The surface covered here is a largely helical face of DUF5085 domain-containing protein from Streptococcus. Tyrosine, phenylalanine, isoleucine and leucine make it greasy, acidic and basic side chains are scattered among them, and strands and loops border it. The binder is a minibinder of 93 residues. Every structure and every effect described below comes from computer models, and no experiment has yet checked any of them.

Target sequence: MAEITYGMNQSLMMSNVLSVNYNIVGDEIEVAFQDMIQTAVAAGYTPKSNPFYSCPHIGELEDGTYNITVYLPVHEDYLGKEEIMEGTAYNSYFLVPRMAGVRVTGEEAVDFDKGIYVLTKLLLDNDLEESTPVFYISSKINDVLYTDIMVGIRAKKD
Starting binder sequence: MSFLRTHYALGMLFYLIANPDKLMEESSKELYKKVKKQFEKIIKERDYGKPEQREKLIEYLAEIIEEVEGGDKEELKKKARKVFDEAYDYVVN

Folding the sequences together gives this model.
Amino acid sequence: MAEITYGMNQSLMMSNVLSVNYNIVGDEIEVAFQDMIQTAVAAGYTPKSNPFYSCPHIGELEDGTYNITVYLPVHEDYLGKEEIMEGTAYNSYFLVPRMAGVRVTGEEAVDFDKGIYVLTKLLLDNDLEESTPVFYISSKINDVLYTDIMVGIRAKKD
Amino acid sequence: MSFLRTHYALGMLFYLIANPDKLMEESSKELYKKVKKQFEKIIKERDYGKPEQREKLIEYLAEIIEEVEGGDKEELKKKARKVFDEAYDYVVN
């Protein structure tokens, strides 16, 4: 079983981030990632790191269909390629300053389930509100795949 | 894919627990139905542990649906949290 690590003092800060909303069927996240990369490269952008994605907790959900946002950090400032990159947003400064996060090691659906449950319990036990969608950010460190499940937080008002 | 189902199910459940004033709105009934539907699918798709805990979770889901129409917001919040706590034990422990 993968070990779960969590924290309340997390943040995301990066420059030059492209993002696109996708409707995916089932587990087509990797297809969306490849589409995002190919479109960005064709427009003249150079990926700086792997893409990541977010999912809102509340929203319209059809069986088998999911709406996600894919994010791709790039090296370039905005190139103005709307004719090639329809539906793409660009953020020169992407910042989520205060987040709760859980790090999952493992690639099975049950490993991710455990991570989401831990994150949700953390929010409930601390009376926290979500200020962003939930982000899923994978990285490989010494051939081990880690996924950070992170969400912007704020204190619930009395 | 089955992972995103868990994501949305927990998101809806968290919303119901964290926003008690909204539990009495007409849209809250639809959220409870979606939560039940998604958890039933998760229970079908995953086997995390003992059958006794699985059956108990199904019973709690049924209780929530029965009380949505006439429920006191504090009782609905308690039941939603109970579903989360039982699901947490089933999945995590």

In the starting model, the binder's helix 1 and helix 4 supply most of the contacts. On helix 1, binder F3 touches target F112, I116 and Y136, H7 hydrogen-bonds to the backbone of target C55 and P56, and F14 sits against T120, L123 and L124. On helix 4, binder F84, Y88 and V91 line up along the target helix that carries Y117 and K121. Between them, loop residue R46 forms a salt bridge with target D113.

The first variant combined A18→K on helix 1 with A87→L on helix 4. It is predicted to be advantageous, and it became the best design so far. Alanine 18 had offered only a hydrogen bond from its own backbone to target K156. Lysine 18 instead forms a salt bridge with target D127 and hydrogen-bonds to the backbone of L128, although it also lies near the like charge of K156. L87 touches target Y117, as A87 did. A likely reason for the gain is the new pairing of opposite charges at D127, but the two changes were made together and their shares cannot be separated.

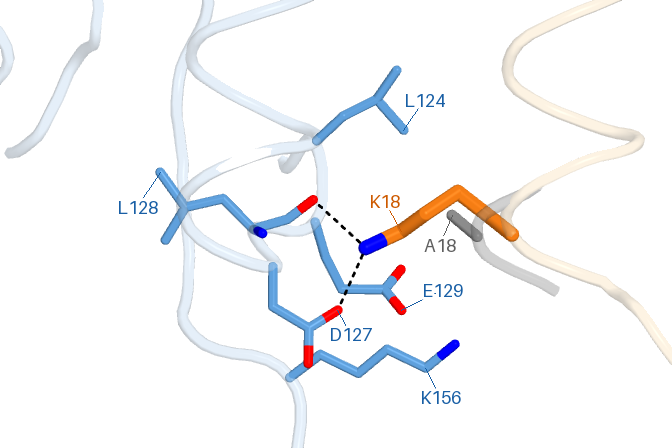
Close-up of A18→K, with the old binder side chain in gray, the new one in orange, and target residues L124, D127, L128, E129 and K156 in blue. Only one of the repeated predictions is pictured each time, with dashes for its possible hydrogen bonds; the text counts only contacts that most of the models share.

The next variant carried R46→Y in the loop and V92→S on helix 4. It is predicted to be strongly damaging, so the best design so far stayed in place. R46 had paired with target D113 and touched A109 and V110; Y46 kept only a contact with D113. V92 had rested against target Y117 and V118, and S92 touched nothing steadily. Tyrosine has no positive charge to offer D113, and serine is small and polar beside a greasy patch, so either loss may have contributed.

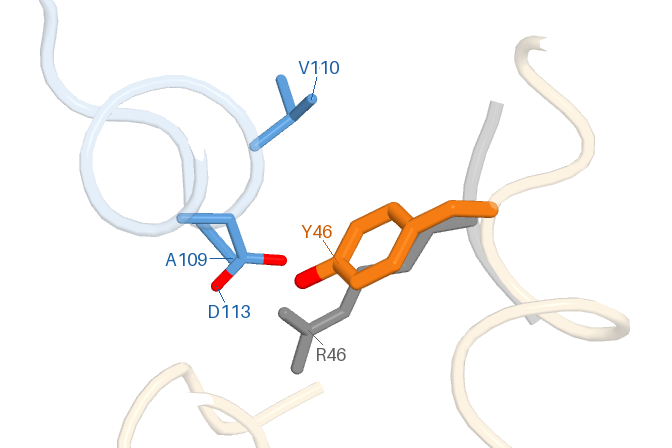
Close-up of R46→Y, showing target residues A109, V110 and D113.

Two helix 1 positions changed in the variant Y8→V/G11→L. The prediction is again strongly damaging, and the variant was set aside. Y8 had touched target H57, L61 and Y66 and hydrogen-bonded to the backbone of N67, whereas V8 kept only L61. L11 did gain a contact with H57, but nearby H7 lost its hydrogen bond to the backbone of C55. Valine has no polar group in its side chain, so it could not replace the bond to N67; that probably mattered, though the effect of G11→L was not isolated.

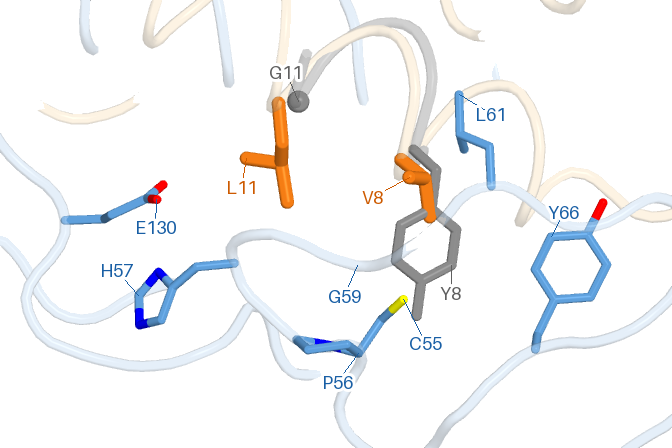
Close-up of Y8→V and G11→L, showing target residues C55, P56, H57, G59, L61, Y66 and E130.

On helix 2, K34→R/K37→R exchanged two lysines for arginines. This variant is predicted to be tolerated, with no real difference from the best design so far, which was kept. K34 had formed a salt bridge with target E60, and R34 formed the same one. Position 37 had no steady contact before or after. Both changes preserve positive charge, which fits the neutral result.

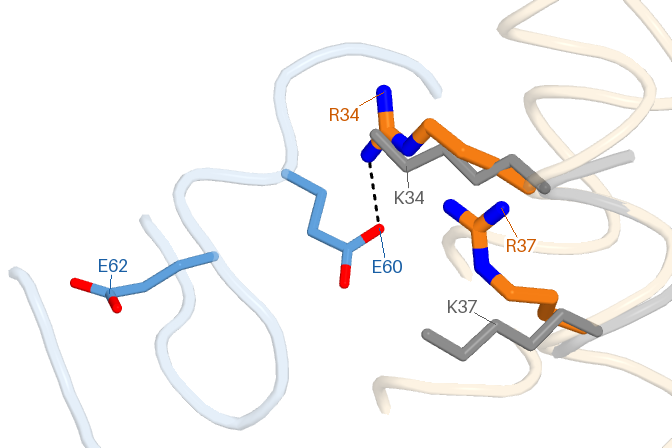
Close-up of K34→R and K37→R, showing target residues E60 and E62.

The variant L4→E/K18→R altered helix 1 at two points. It too is predicted to be tolerated, about level with the best design so far, and it was not carried forward. L4 had touched target I29, C55 and Y66; E4 kept only Y66. R18 lost the salt bridge with D127 but still hydrogen-bonded to the backbone of L128, and it touched K156 despite the like charge. Seen through the contacts alone, a modest loss might have been expected, and they do not explain why the result came out even.

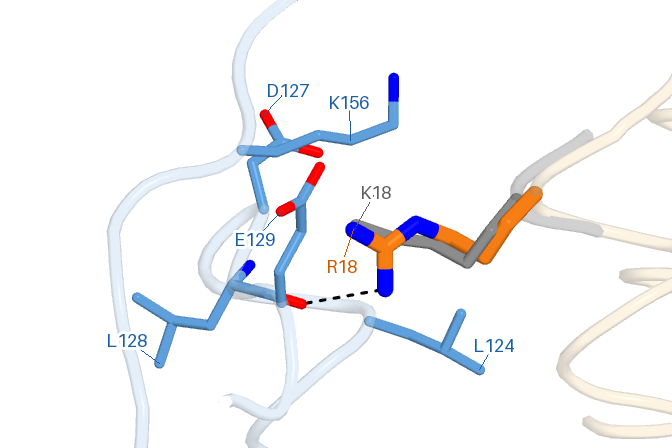
Close-up of K18→R, showing target residues L124, D127, L128, E129 and K156.

Position 18 changed again in K18→F/Y88→W, this time together with a helix 4 residue. The variant is predicted to be strongly damaging, and the binder settled in a different place on the target. F18 touched Y117 there, while W88 lost the contacts that Y88 had made with target Y117, V118 and K121. The missing salt bridge to D127 is not a sufficient explanation, since R18 had lost it as well and was tolerated. Phenylalanine, however, also lacks any polar group to bond with the backbone of L128, which may be part of the cause. The share due to Y88→W is unknown.

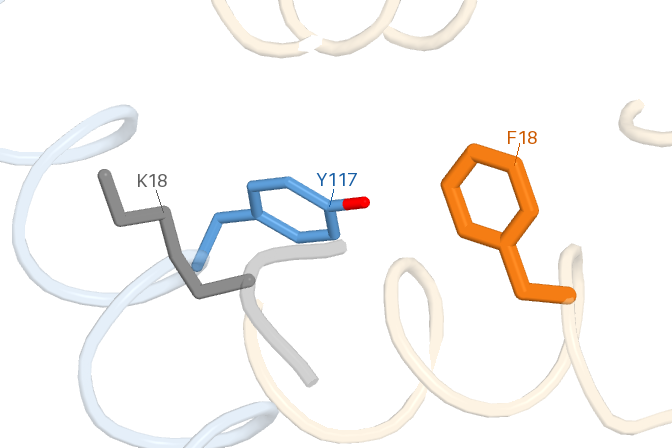
Close-up of K18→F, with the old binder laid onto the new pose and target residue Y117 shown.

At the start of the chain, the next variant joined M1→G with F3→H. It is predicted to be advantageous and was carried forward as the new best design so far. M1 had made only faint contacts with target D27 and A109, and G1 kept a faint one with A109. F3 had by then been touching only F112. H3 touches F112, I116 and Y136 and also hydrogen-bonds to Y53. Histidine is both aromatic and polar, so it can plausibly serve the greasy neighbors and the tyrosine at once. Because the changes came as a pair, that remains an inference.

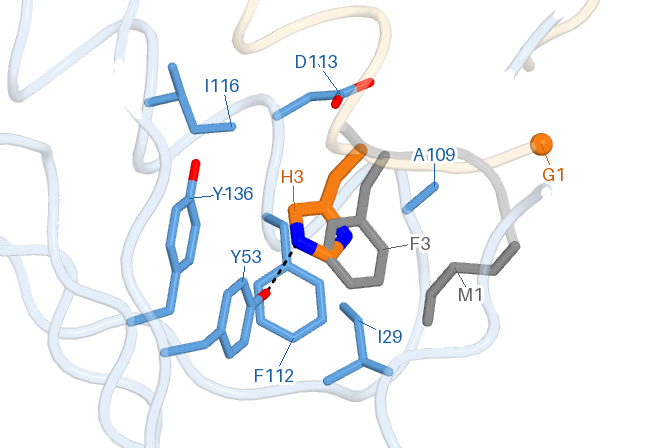
Close-up of M1→G and F3→H, showing target residues I29, Y53, A109, F112, D113, I116 and Y136.

The variant R5→K/Y88→F made two conservative changes, one on helix 1 and one on helix 4. It is predicted to be strongly damaging, with the binder placed differently. R5 had only grazed target Y66, and K5 touched it more firmly; F88 lost its contacts with Y117, V118 and K121. Neither change alters charge, and the contacts do not show which one upset the placement.

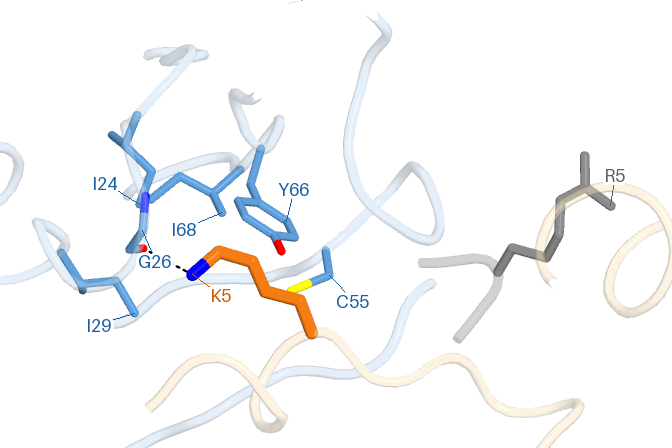
Close-up of R5→K, with the old binder laid onto the new pose and target residues I24, G26, I29, C55, Y66 and I68 shown.

Y88→F returned in the company of Q38→V on helix 2. The outcome is the same, strongly damaging by prediction, again with a different placement. Q38 had no steady target contact, and V38 only grazed I58. F88 was once more left without a partner. The cause is still open, because the two changes were not separated.

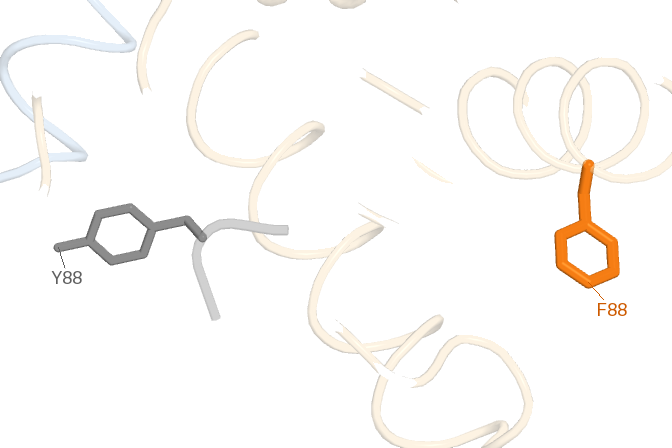
Close-up of Y88→F, with the old binder laid onto the new pose and no target residue near enough to be drawn.

A third pairing, L31→E/Y88→F, is predicted to be tolerated, roughly equal to the best design so far, which stayed in place. Position 31, on helix 2, touched nothing on the target with either residue. F88 kept all of Y88's contacts, with Y117, V118 and K121. Phenylalanine retains the aromatic ring and lacks only the hydroxyl, so that hydroxyl seems dispensable here. This also makes Y88→F on its own a less likely culprit in the two preceding variants.

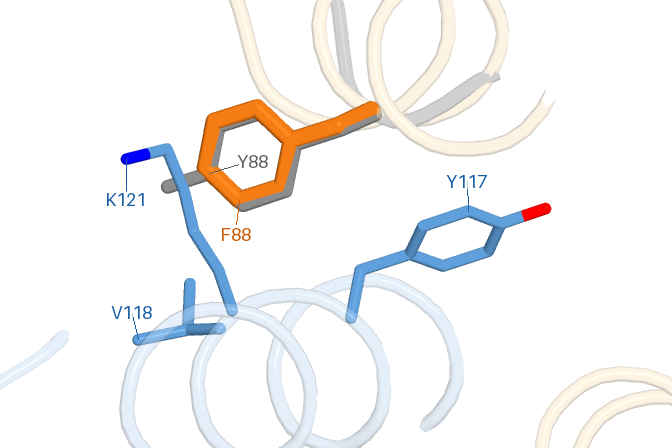
Close-up of Y88→F, showing target residues Y117, V118 and K121.

The variant R5→K/F14→S changed two helix 1 positions. It is predicted to be strongly damaging, and the binder's placement differed. F14 had been in contact with target T120, L123, L124 and E130; S14 touched only Y117. Serine is small and polar, a poor substitute for a large aromatic ring among leucines, though R5→K may have contributed.

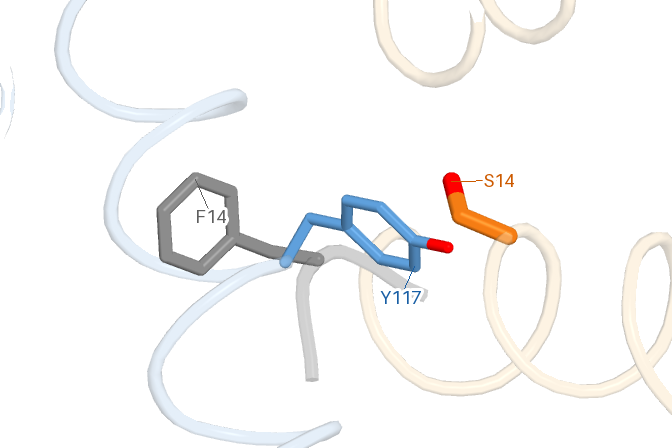
Close-up of F14→S, with the old binder laid onto the new pose and target residue Y117 shown.

R5→K appeared once more, now with M12→A, also on helix 1. Strong damage is predicted here too, along with a changed placement. K5 touched Y66, and position 12 had no steady target contact before or after. The contacts therefore offer no explanation.

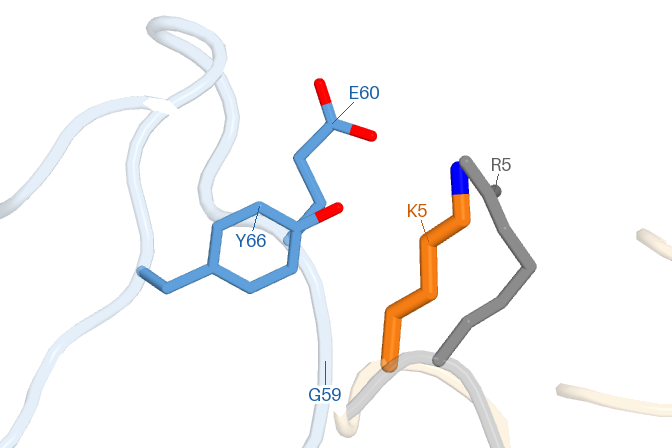
Close-up of R5→K, showing target residues G59, E60 and Y66.

Q38→V/K79→R paired a helix 2 change with one on helix 4. The variant is predicted to be strongly damaging, and the binder again sat differently. V38 gained a contact with target I58, while position 79 touched nothing with either residue. An added contact did not rescue the design, and the interface does not reveal why.

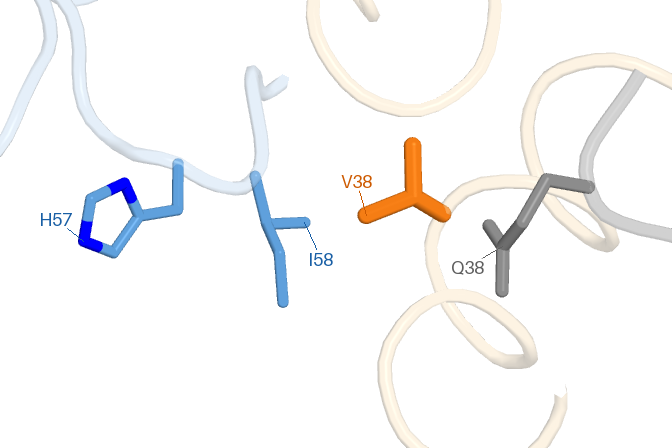
Close-up of Q38→V, with the old binder laid onto the new pose and target residues H57 and I58 shown.

The variant F14→S/Y88→F is likewise predicted to be strongly damaging, with an altered placement. S14 gave up the contacts with T120, L123, L124 and E130 and touched Y117, and F88 had no steady contact. Since Y88→F was tolerated beside L31→E, the loss of the large greasy ring at position 14 is the likelier cause.

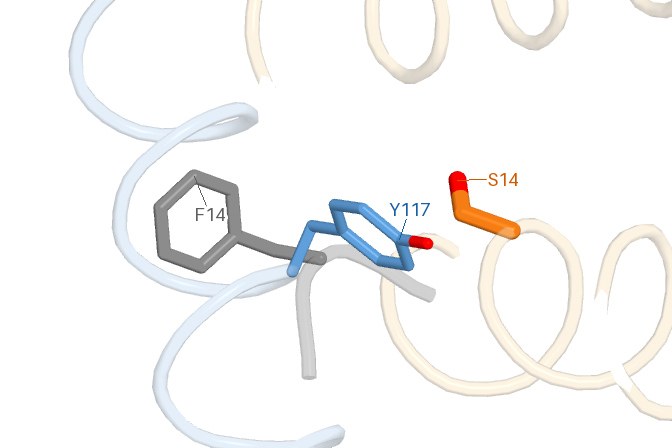
Close-up of F14→S, with the old binder laid onto the new pose and target residue Y117 shown.

Two neighboring turns of helix 1 changed in T6→H/L10→I. The variant is predicted to be strongly damaging, and the binder shifted on the target. T6 had hydrogen-bonded to D113 and touched Y117; H6 only grazed D113. L10 had rested against I116 and Y117, and I10 reached neither. Isoleucine is as greasy as leucine but shaped differently, so shape may matter at position 10, although T6→H could account for some or all of the loss.

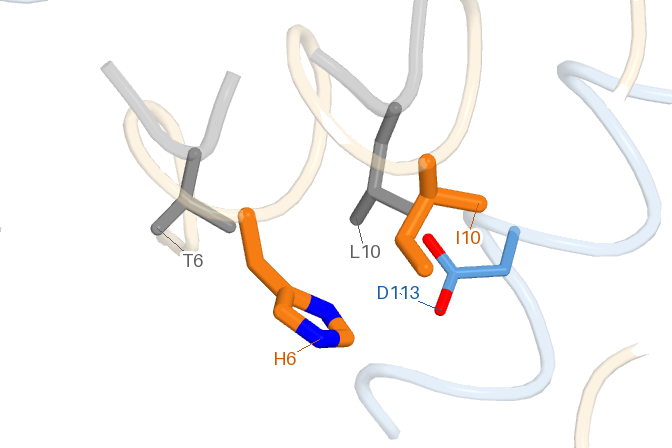
Close-up of T6→H and L10→I, with the old binder laid onto the new pose and target residue D113 shown.

H3→W/L10→V tested position 3 again. It is predicted to be strongly damaging, with a different placement. W3 touched I29, Y53, F112 and Y136 but lost the hydrogen bond to Y53, and V10 lost I116 and Y117. Valine is smaller than leucine, which may explain its shorter reach; the two effects cannot be told apart.

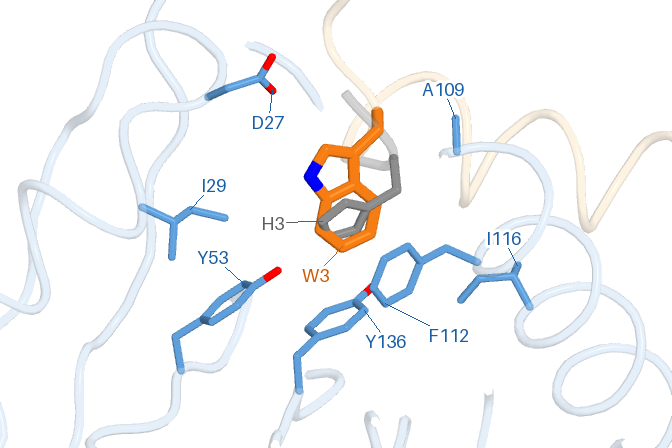
Close-up of H3→W, showing target residues D27, I29, Y53, A109, F112, I116 and Y136.

The last variant, G1→M/F84→S, restored the original first residue and changed helix 4. It is predicted to be strongly damaging. F84 had touched Y117, T120, K121 and L124, whereas S84 only grazed L124. M1 made no steady contact. Methionine had been present in the earlier best design, so the loss of the aromatic ring at position 84 is the more probable reason.

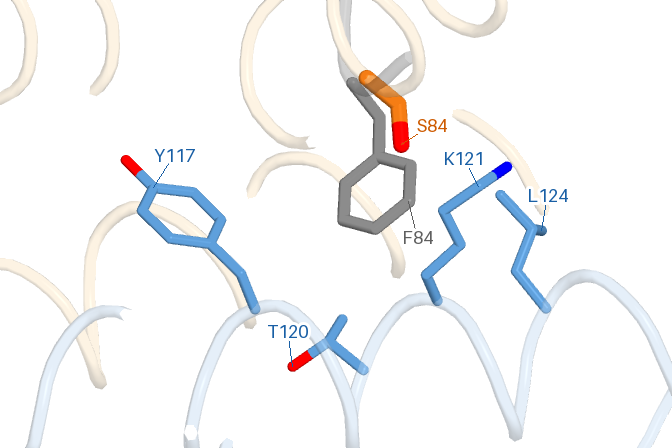
Close-up of F84→S, showing target residues Y117, T120, K121 and L124.

The best design overall is therefore the one carrying M1→G, F3→H, A18→K and A87→L, and it is predicted to be a large improvement on the start.

Final binder sequence: GSHLRTHYALGMLFYLIKNPDKLMEESSKELYKKVKKQFEKIIKERDYGKPEQREKLIEYLAEIIEEVEGGDKEELKKKARKVFDELYDYVVN

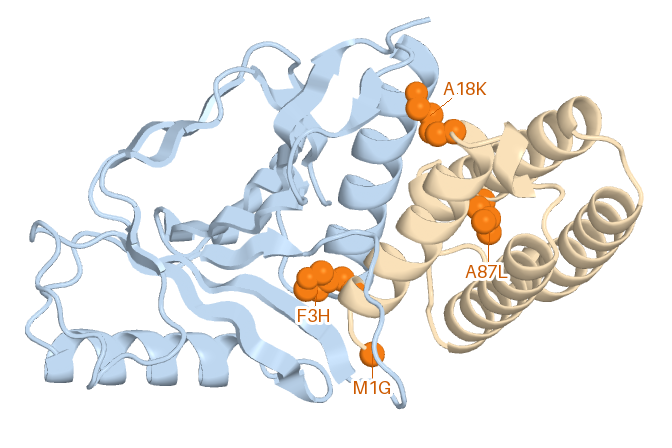
The whole final complex, with the target in pale blue, the binder in pale orange, and the side chains that differ from the start as orange spheres.

For this target, the predictions favor a binder whose helices 1 and 4 hold the greasy helical face while a few polar groups pair with its edges. Large aromatic side chains are favored at binder positions 14 and 84, against target T120, K121 and L124, and serine is best avoided at both. Position 88 appears to need an aromatic ring but not a hydroxyl; tryptophan there is doubtful. Leucine is the safest choice at position 10, since isoleucine and valine both appeared in poor variants, though never alone. Position 3 did best with histidine, near Y53 and F112. At position 18 a positively charged side chain suits D127 and the backbone of L128, and phenylalanine looks unsuitable. The predictions also favor keeping R46 opposite D113, T6 beside it, Y8 near N67 and V92 against Y117, each with the reservation that its replacement was tried only in company. Finally, R5→K and Q38→V appeared only in damaging variants, for reasons the contacts do not show, so little contact with the target is no guarantee that a position can be changed freely.